Engineer: The target is the ferric uptake regulator of Cohnella, a Fur family transcriptional regulator.

Target sequence: MTTFDDQLIKINKQLLSKGYKLTSQREATVRVLLEYEQDHLSAEEVFMLVREVHPDIGLATVYRTLELLAELHIVEKMNFGDGVARFDLRSDESAHMHHHLICTVCGRLKEIKEDWLGELEQRLAREYGFQVTDHRLEFTGTYANCGREGCKKASKAVS

Starting minibinder: SRRLGRAGRAFARRVDPDAVRLARRSLRPGTLEEITRSLRRRLGLSPADVFALLDFRLGLSPRNAQRVRDVIRRLQ

Modelled complex:
Amino acid sequence: MTTFDDQLIKINKQLLSKGYKLTSQREATVRVLLEYEQDHLSAEEVFMLVREVHPDIGLATVYRTLELLAELHIVEKMNFGDGVARFDLRSDESAHMHHHLICTVCGRLKEIKEDWLGELEQRLAREYGFQVTDHRLEFTGTYANCGREGCKKASKAVS
Amino acid sequence: SRRLGRAGRAFARRVDPDAVRLARRSLRPGTLEEITRSLRRRLGLSPADVFALLDFRLGLSPRNAQRVRDVIRRLQ
């Protein structure tokens, strides 16, 4: 009970503090993002999941909600090597620890939850007086096992 | 745990980035008609949803948005 409901209450408070309500339509999108937090969903994936429960919600509503949440820094909008924007719920505690590997062949994405740039950030503060508040690091390349072992993105064959 | 339906994942993967990128380069009525028919038939998108997708993915100018609306209207 302490994770999902607490996160929803937190997001509601974030919206209220910026003058917005968590309407039932906005809540539908937020719940999908919470439930599928590890999946780095595109806007269209979010829509299809929302539509399974709320068939009256249109794609434009989902886009507007995601753009609002990104503008308010509640979600992070990311572009990966496949040219498709993806959306993750932003956490103050973990926002600056997101590094990504993107396979240029199959599109497989891996989030690295370690902050490999900590020493660099300390150097920026020491040498330039620059306080890093957030960063994101993306590596593009190929996995050694791409096309073998059923790479998670390989289920959608590119023809 | 794994509530993401196969339809939801298939929808996202069926919107081919290369086809959308080609539409951006051309915006020819014939190309837009093919993409619109595909989106409506394969994915069950309403005309409003097709417009929303194309506007979101392509970043349509007001002029190009009107071209896309005209194509969508013609196919209704």

Analyst: All structures and effects here come from computation, not from experiment.

Engineer: Binder R13, in helix 1, has no steady contact with the target. Does R13N weaken or strengthen the association?

Analyst: It is predicted to do neither, so the starting design remains the reference. N13 only grazes target E45 and R86, which suggests the long, charged side chain is dispensable at this stage.

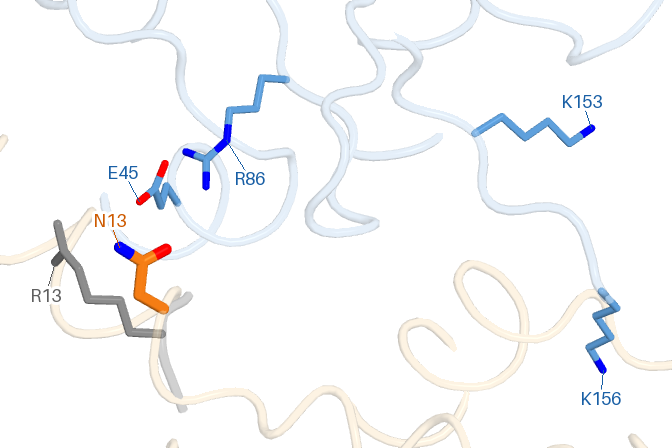
R13N near target E45 and R86, with the old side chain gray, the new one orange and target residues blue. Dashes in these pictures mark polar contacts in a single prediction; the discussion ignores those that don't recur across predictions.

Engineer: Binder A52, in helix 3, sits against target L59, A60 and Y63. Is complex formation favoured or disfavoured by A52M?

Analyst: Strongly disfavoured, in the prediction. The mutant has no reliable placement on the target. Alanine's methyl group probably fills a shallow space that cannot take methionine.

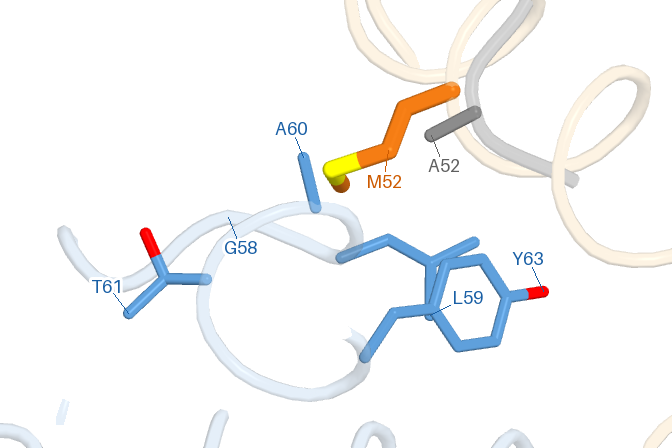
A52M laid onto the reference pose, with target L59, A60 and Y63.

Engineer: Binder R3, in the opening loop, hydrogen bonds through its backbone to target Y36. Would R3Y help or hurt the interaction?

Analyst: It is expected to hurt badly, and no dependable complex emerges. Tyrosine could make the same backbone bond, so that contact doesn't explain the loss. Arginine's charge may matter near this acidic surface.

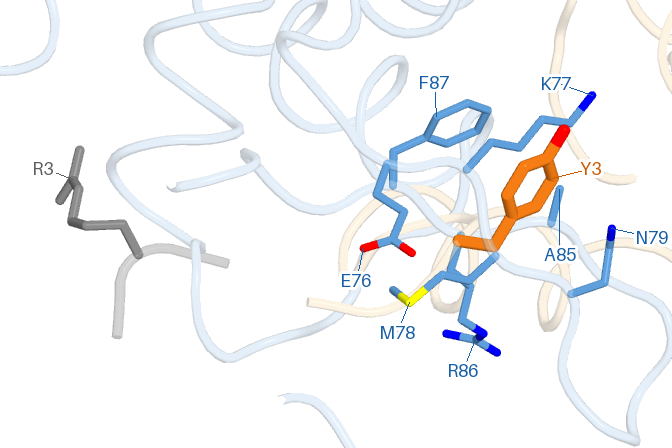
R3Y laid onto the reference pose, with target residues including E76, K77 and F87.

Engineer: Binder D49, in helix 3, rests on target L59 and hydrogen bonds to its backbone. Should D49E be considered a gain-of-binding mutant?

Analyst: No, predicted binding falls sharply, and the binder's position becomes uncertain. The charge is unchanged, so the extra methylene may carry the carboxylate past its backbone partner.

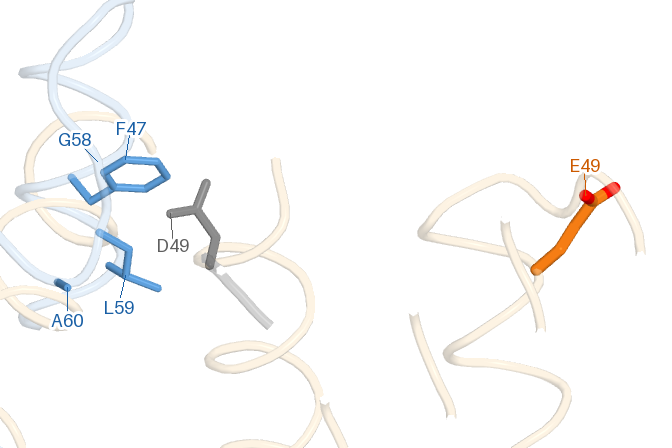
D49E laid onto the reference pose, with target F47, G58, L59 and A60.

Engineer: Binder F11, in helix 1, lies against target E44 and M48. If F11L were built, would it beat the reference at binding?

Analyst: Probably not; it is predicted to fall far short, with no trustworthy bound arrangement. Leucine is still hydrophobic, but may not replace the broad, flat face of the ring.

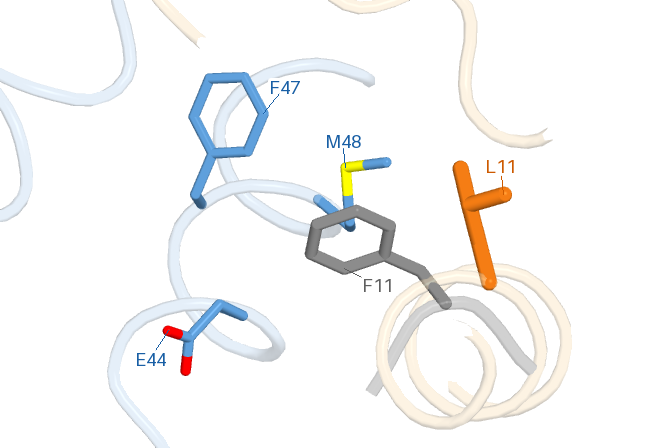
F11L with target E44, F47 and M48.

Engineer: F11W puts a larger ring at that same contact with target E44 and M48. Does it weaken or strengthen the association?

Analyst: It greatly weakens the modelled association, and the binder cannot be placed with confidence. Together with leucine, this suggests that shape matters beyond being hydrophobic or aromatic.

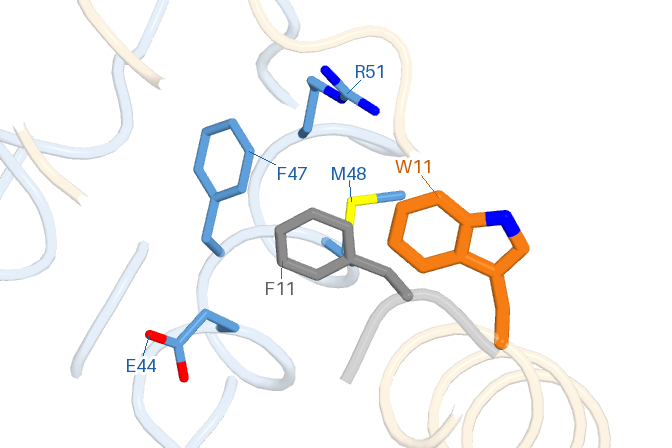
F11W laid onto the reference pose, with target E44, F47, M48 and R51.

Engineer: Binder L53, in helix 3, touches target L59. Does L53V favour or disfavour the complex?

Analyst: It is computed to disfavour it heavily, leaving no clear binding mode. Valine is shorter and less suited to a helix, so it may both miss target L59 and unsettle helix 3.

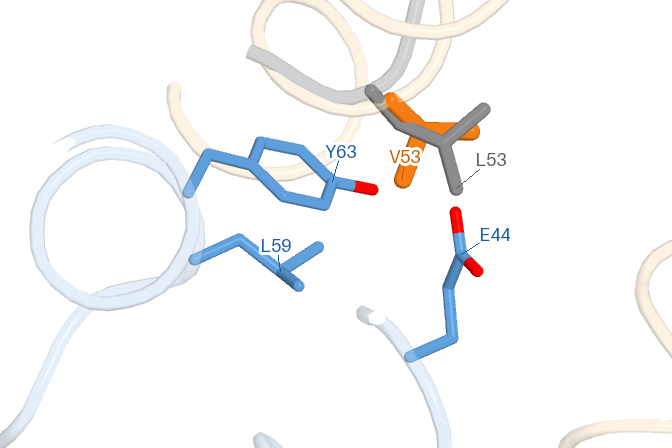
L53V with target E44, L59 and Y63.

Engineer: Binder R57, also in helix 3, forms a salt bridge with target E44. Would R57Y help or hurt?

Analyst: Hurt, by a large predicted margin. The docking is unresolved, but a likely cause is that neutral tyrosine cannot supply the charge that pairs with the glutamate.

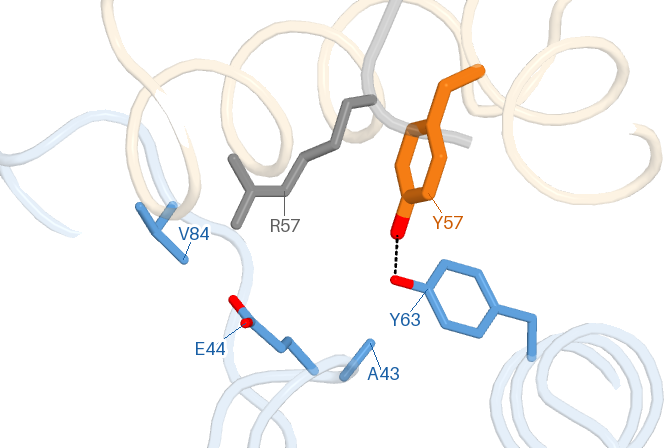
R57Y with target A43, E44, Y63 and V84.

Engineer: Back to binder R13, which lacks a steady partner. Does R13T count as a gain of binding?

Analyst: No, it is a large predicted loss, without a credible complex. The contacts don't explain it. Since asparagine is tolerated, threonine's branching next to the helix backbone is a likelier cause than the lost charge.

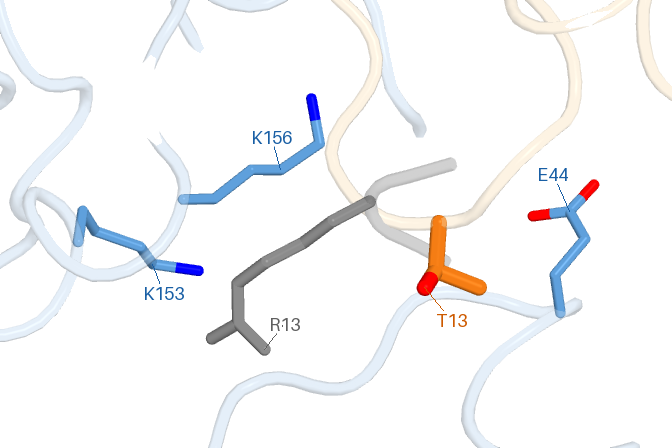
R13T laid onto the reference pose, with target E44, K153 and K156.

Engineer: F11A trims the binder's ring beside target E44 and M48 to a methyl group. Would that mutant outdo the reference?

Analyst: Probably not; it is expected to bind far worse, and its placement is unreliable. Smaller and larger replacements both lose, so phenylalanine seems to fit this reference particularly well.

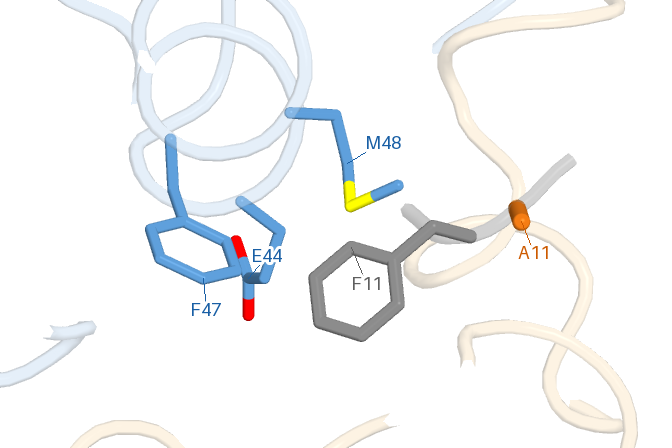
F11A with target E44, F47 and M48.

Engineer: Binder A7, in helix 1, only brushes target M48 and E52. Does A7I weaken or strengthen the association?

Analyst: Neither, by prediction, so it isn't kept. I7 settles against target M48, the binder shifts, and binder R3 gains a salt bridge to target E52. The shift may carry costs that offset these contacts.

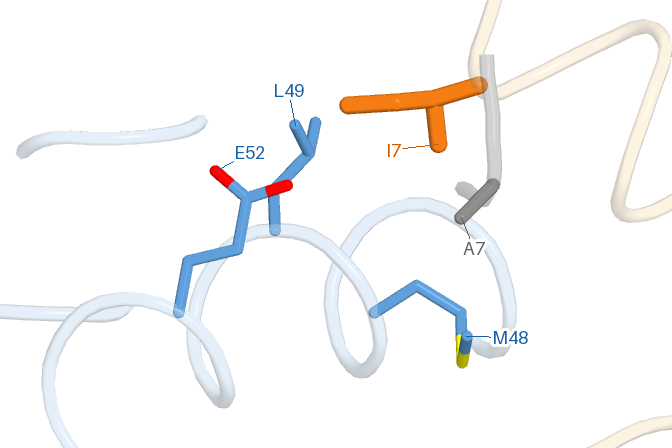
A7I with target M48, L49 and E52.

Engineer: Binder F56, in helix 3, contacts target A43, Y63 and E67. Is complex formation favoured or disfavoured by F56Y?

Analyst: Strongly favoured in the prediction, and this mutant becomes the reference. Y56 loses target A43 but stays against Y63 and E67, adding a hydrogen bond to E67. Binder P17 also meets target D82. The hydroxyl probably drives the gain, giving the carboxylate a donor while preserving the ring.

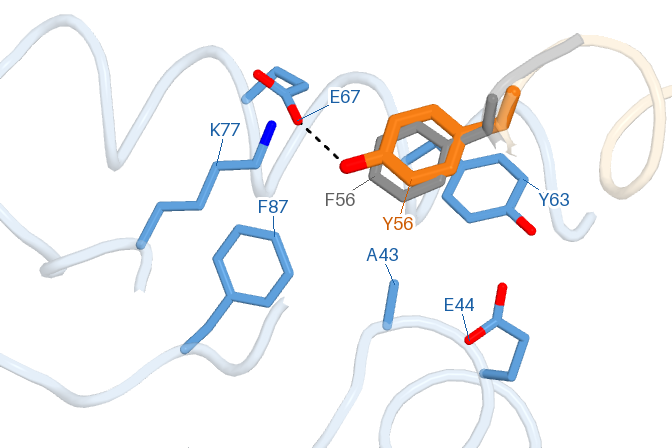
F56Y with target A43, Y63 and E67.

Engineer: Binder G44, in the loop before helix 3, makes a backbone hydrogen bond to target R51. Would adding G44W help or hurt?

Analyst: It is predicted to hurt, so glycine stays. The bond survives, but the binder moves and its P17 leaves target D82. The loop may need glycine's flexibility or small size.

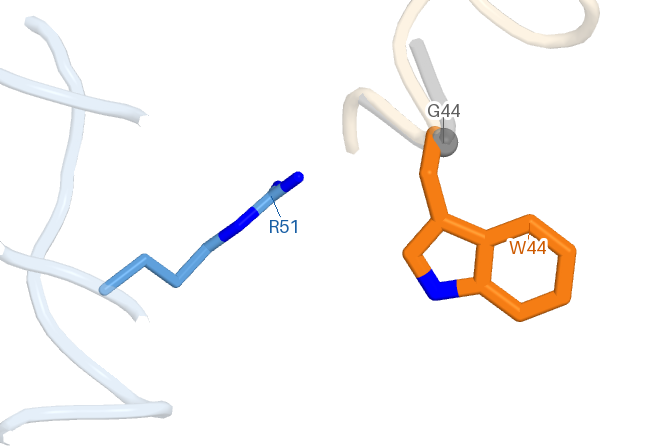
G44W with target R51.

Engineer: Binder D16, in helix 1, has no lasting target contact. Should D16I be considered a gain-of-binding mutant?

Analyst: Yes, the computed gain is large, and it joins F56Y in the reference. I16 lies against target E44 as the binder shifts, while binder P17 loses target D82. Isoleucine plausibly covers the glutamate's hydrocarbon stem and removes a repelling negative charge.

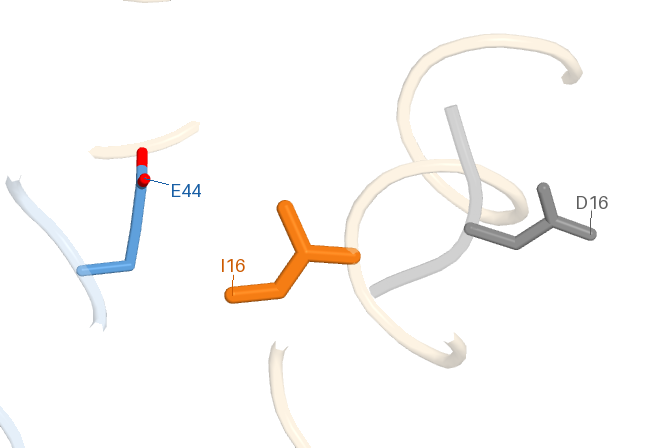
D16I with target E44, the old binder laid onto the new pose.

Engineer: Binder R14, in helix 1, also has no steady partner. If R14A were built, would it beat the reference?

Analyst: Probably not; they are predicted to be even, and arginine stays. A14 makes no steady contact either, although binder R9 now touches target Y36. Position 14 appears to contribute little.

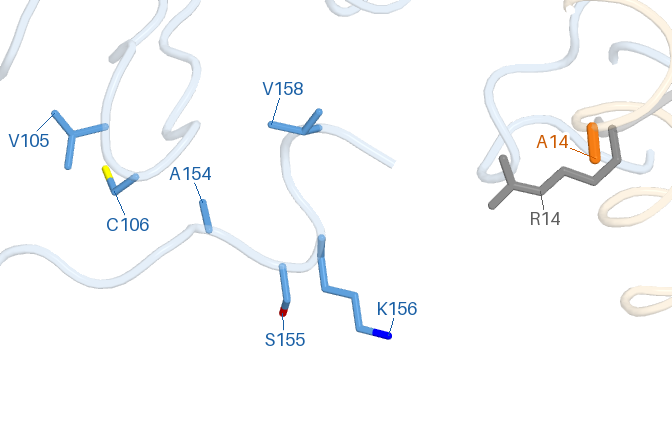
R14A with target residues including V105, C106 and K156.

Engineer: In this reference, binder D49 touches target F47 as well as L59, and still bonds to the L59 backbone. Does D49E weaken or strengthen the association here?

Analyst: It weakens it greatly in the model and is dropped. E49 still touches both residues but loses the hydrogen bond, supporting the idea that aspartate's shorter reach is what matters.

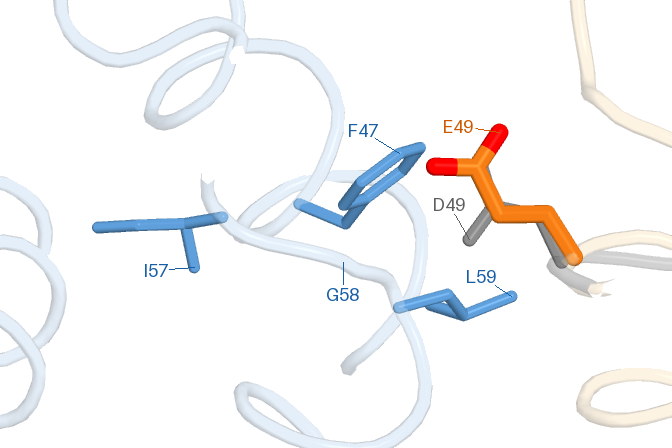
D49E with target F47, I57, G58 and L59.

Engineer: Binder P17, in helix 1, now has no steady target contact. Is complex formation favoured or disfavoured by P17R?

Analyst: Favoured, according to the prediction, and the substitution is kept. R17 has no steady partner either, though binder L4 gains contact with target M48. The effect may be indirect, through replacing a helix proline or adding positive charge to a binder that faces an acidic surface.

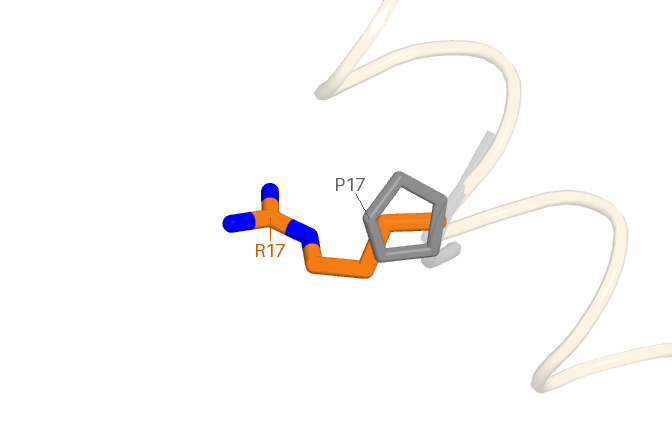
P17R, with no target residue close enough to be drawn.

Engineer: Which design comes out best overall?

Analyst: F56Y+D16I+P17R, which is predicted to bind far better than the start and has a confidently modelled interface.

Final sequence: SRRLGRAGRAFARRVIRDAVRLARRSLRPGTLEEITRSLRRRLGLSPADVFALLDYRLGLSPRNAQRVRDVIRRLQ

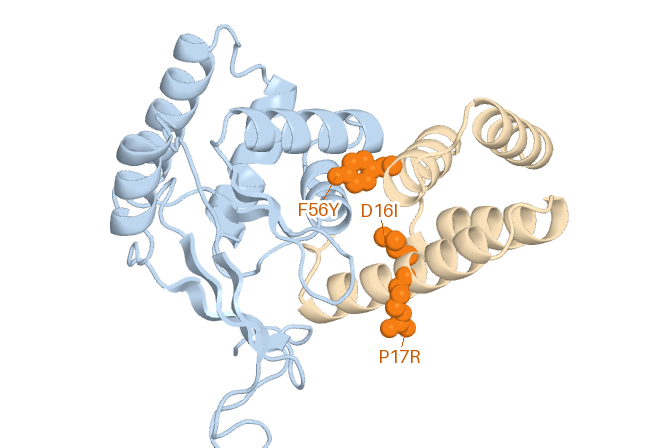
The whole final complex, target pale blue and binder pale orange, with the side chains from F56Y+D16I+P17R as orange spheres.

Engineer: What does this target want from a binder?

Analyst: The predictions favour a closely fitted helix 3 over target L59 and Y63: aspartate at binder position 49 for the backbone hydrogen bond, small alanine at 52, leucine at 53 and tyrosine at 56 to bond with target E67.

They also favour positive charge opposite the target's acids. In the final model, binder R3 pairs with target E35 and E52, R9 with target D39, R13 with target E45, and R57 with target E44. On the binder, hydrophobic isoleucine is preferred to aspartate at 16, and arginine to proline at 17, while the backbone of L43 and G44 holds target R51.

They argue against bulk at binder positions 44 and 52, a longer acid at 49, valine at 53, threonine at 13, and tyrosine at 3 or 57. Keeping F11 also looks prudent: it isn't among the final model's main contacts, but leucine, tryptophan and alanine each sharply reduce predicted binding in the starting design.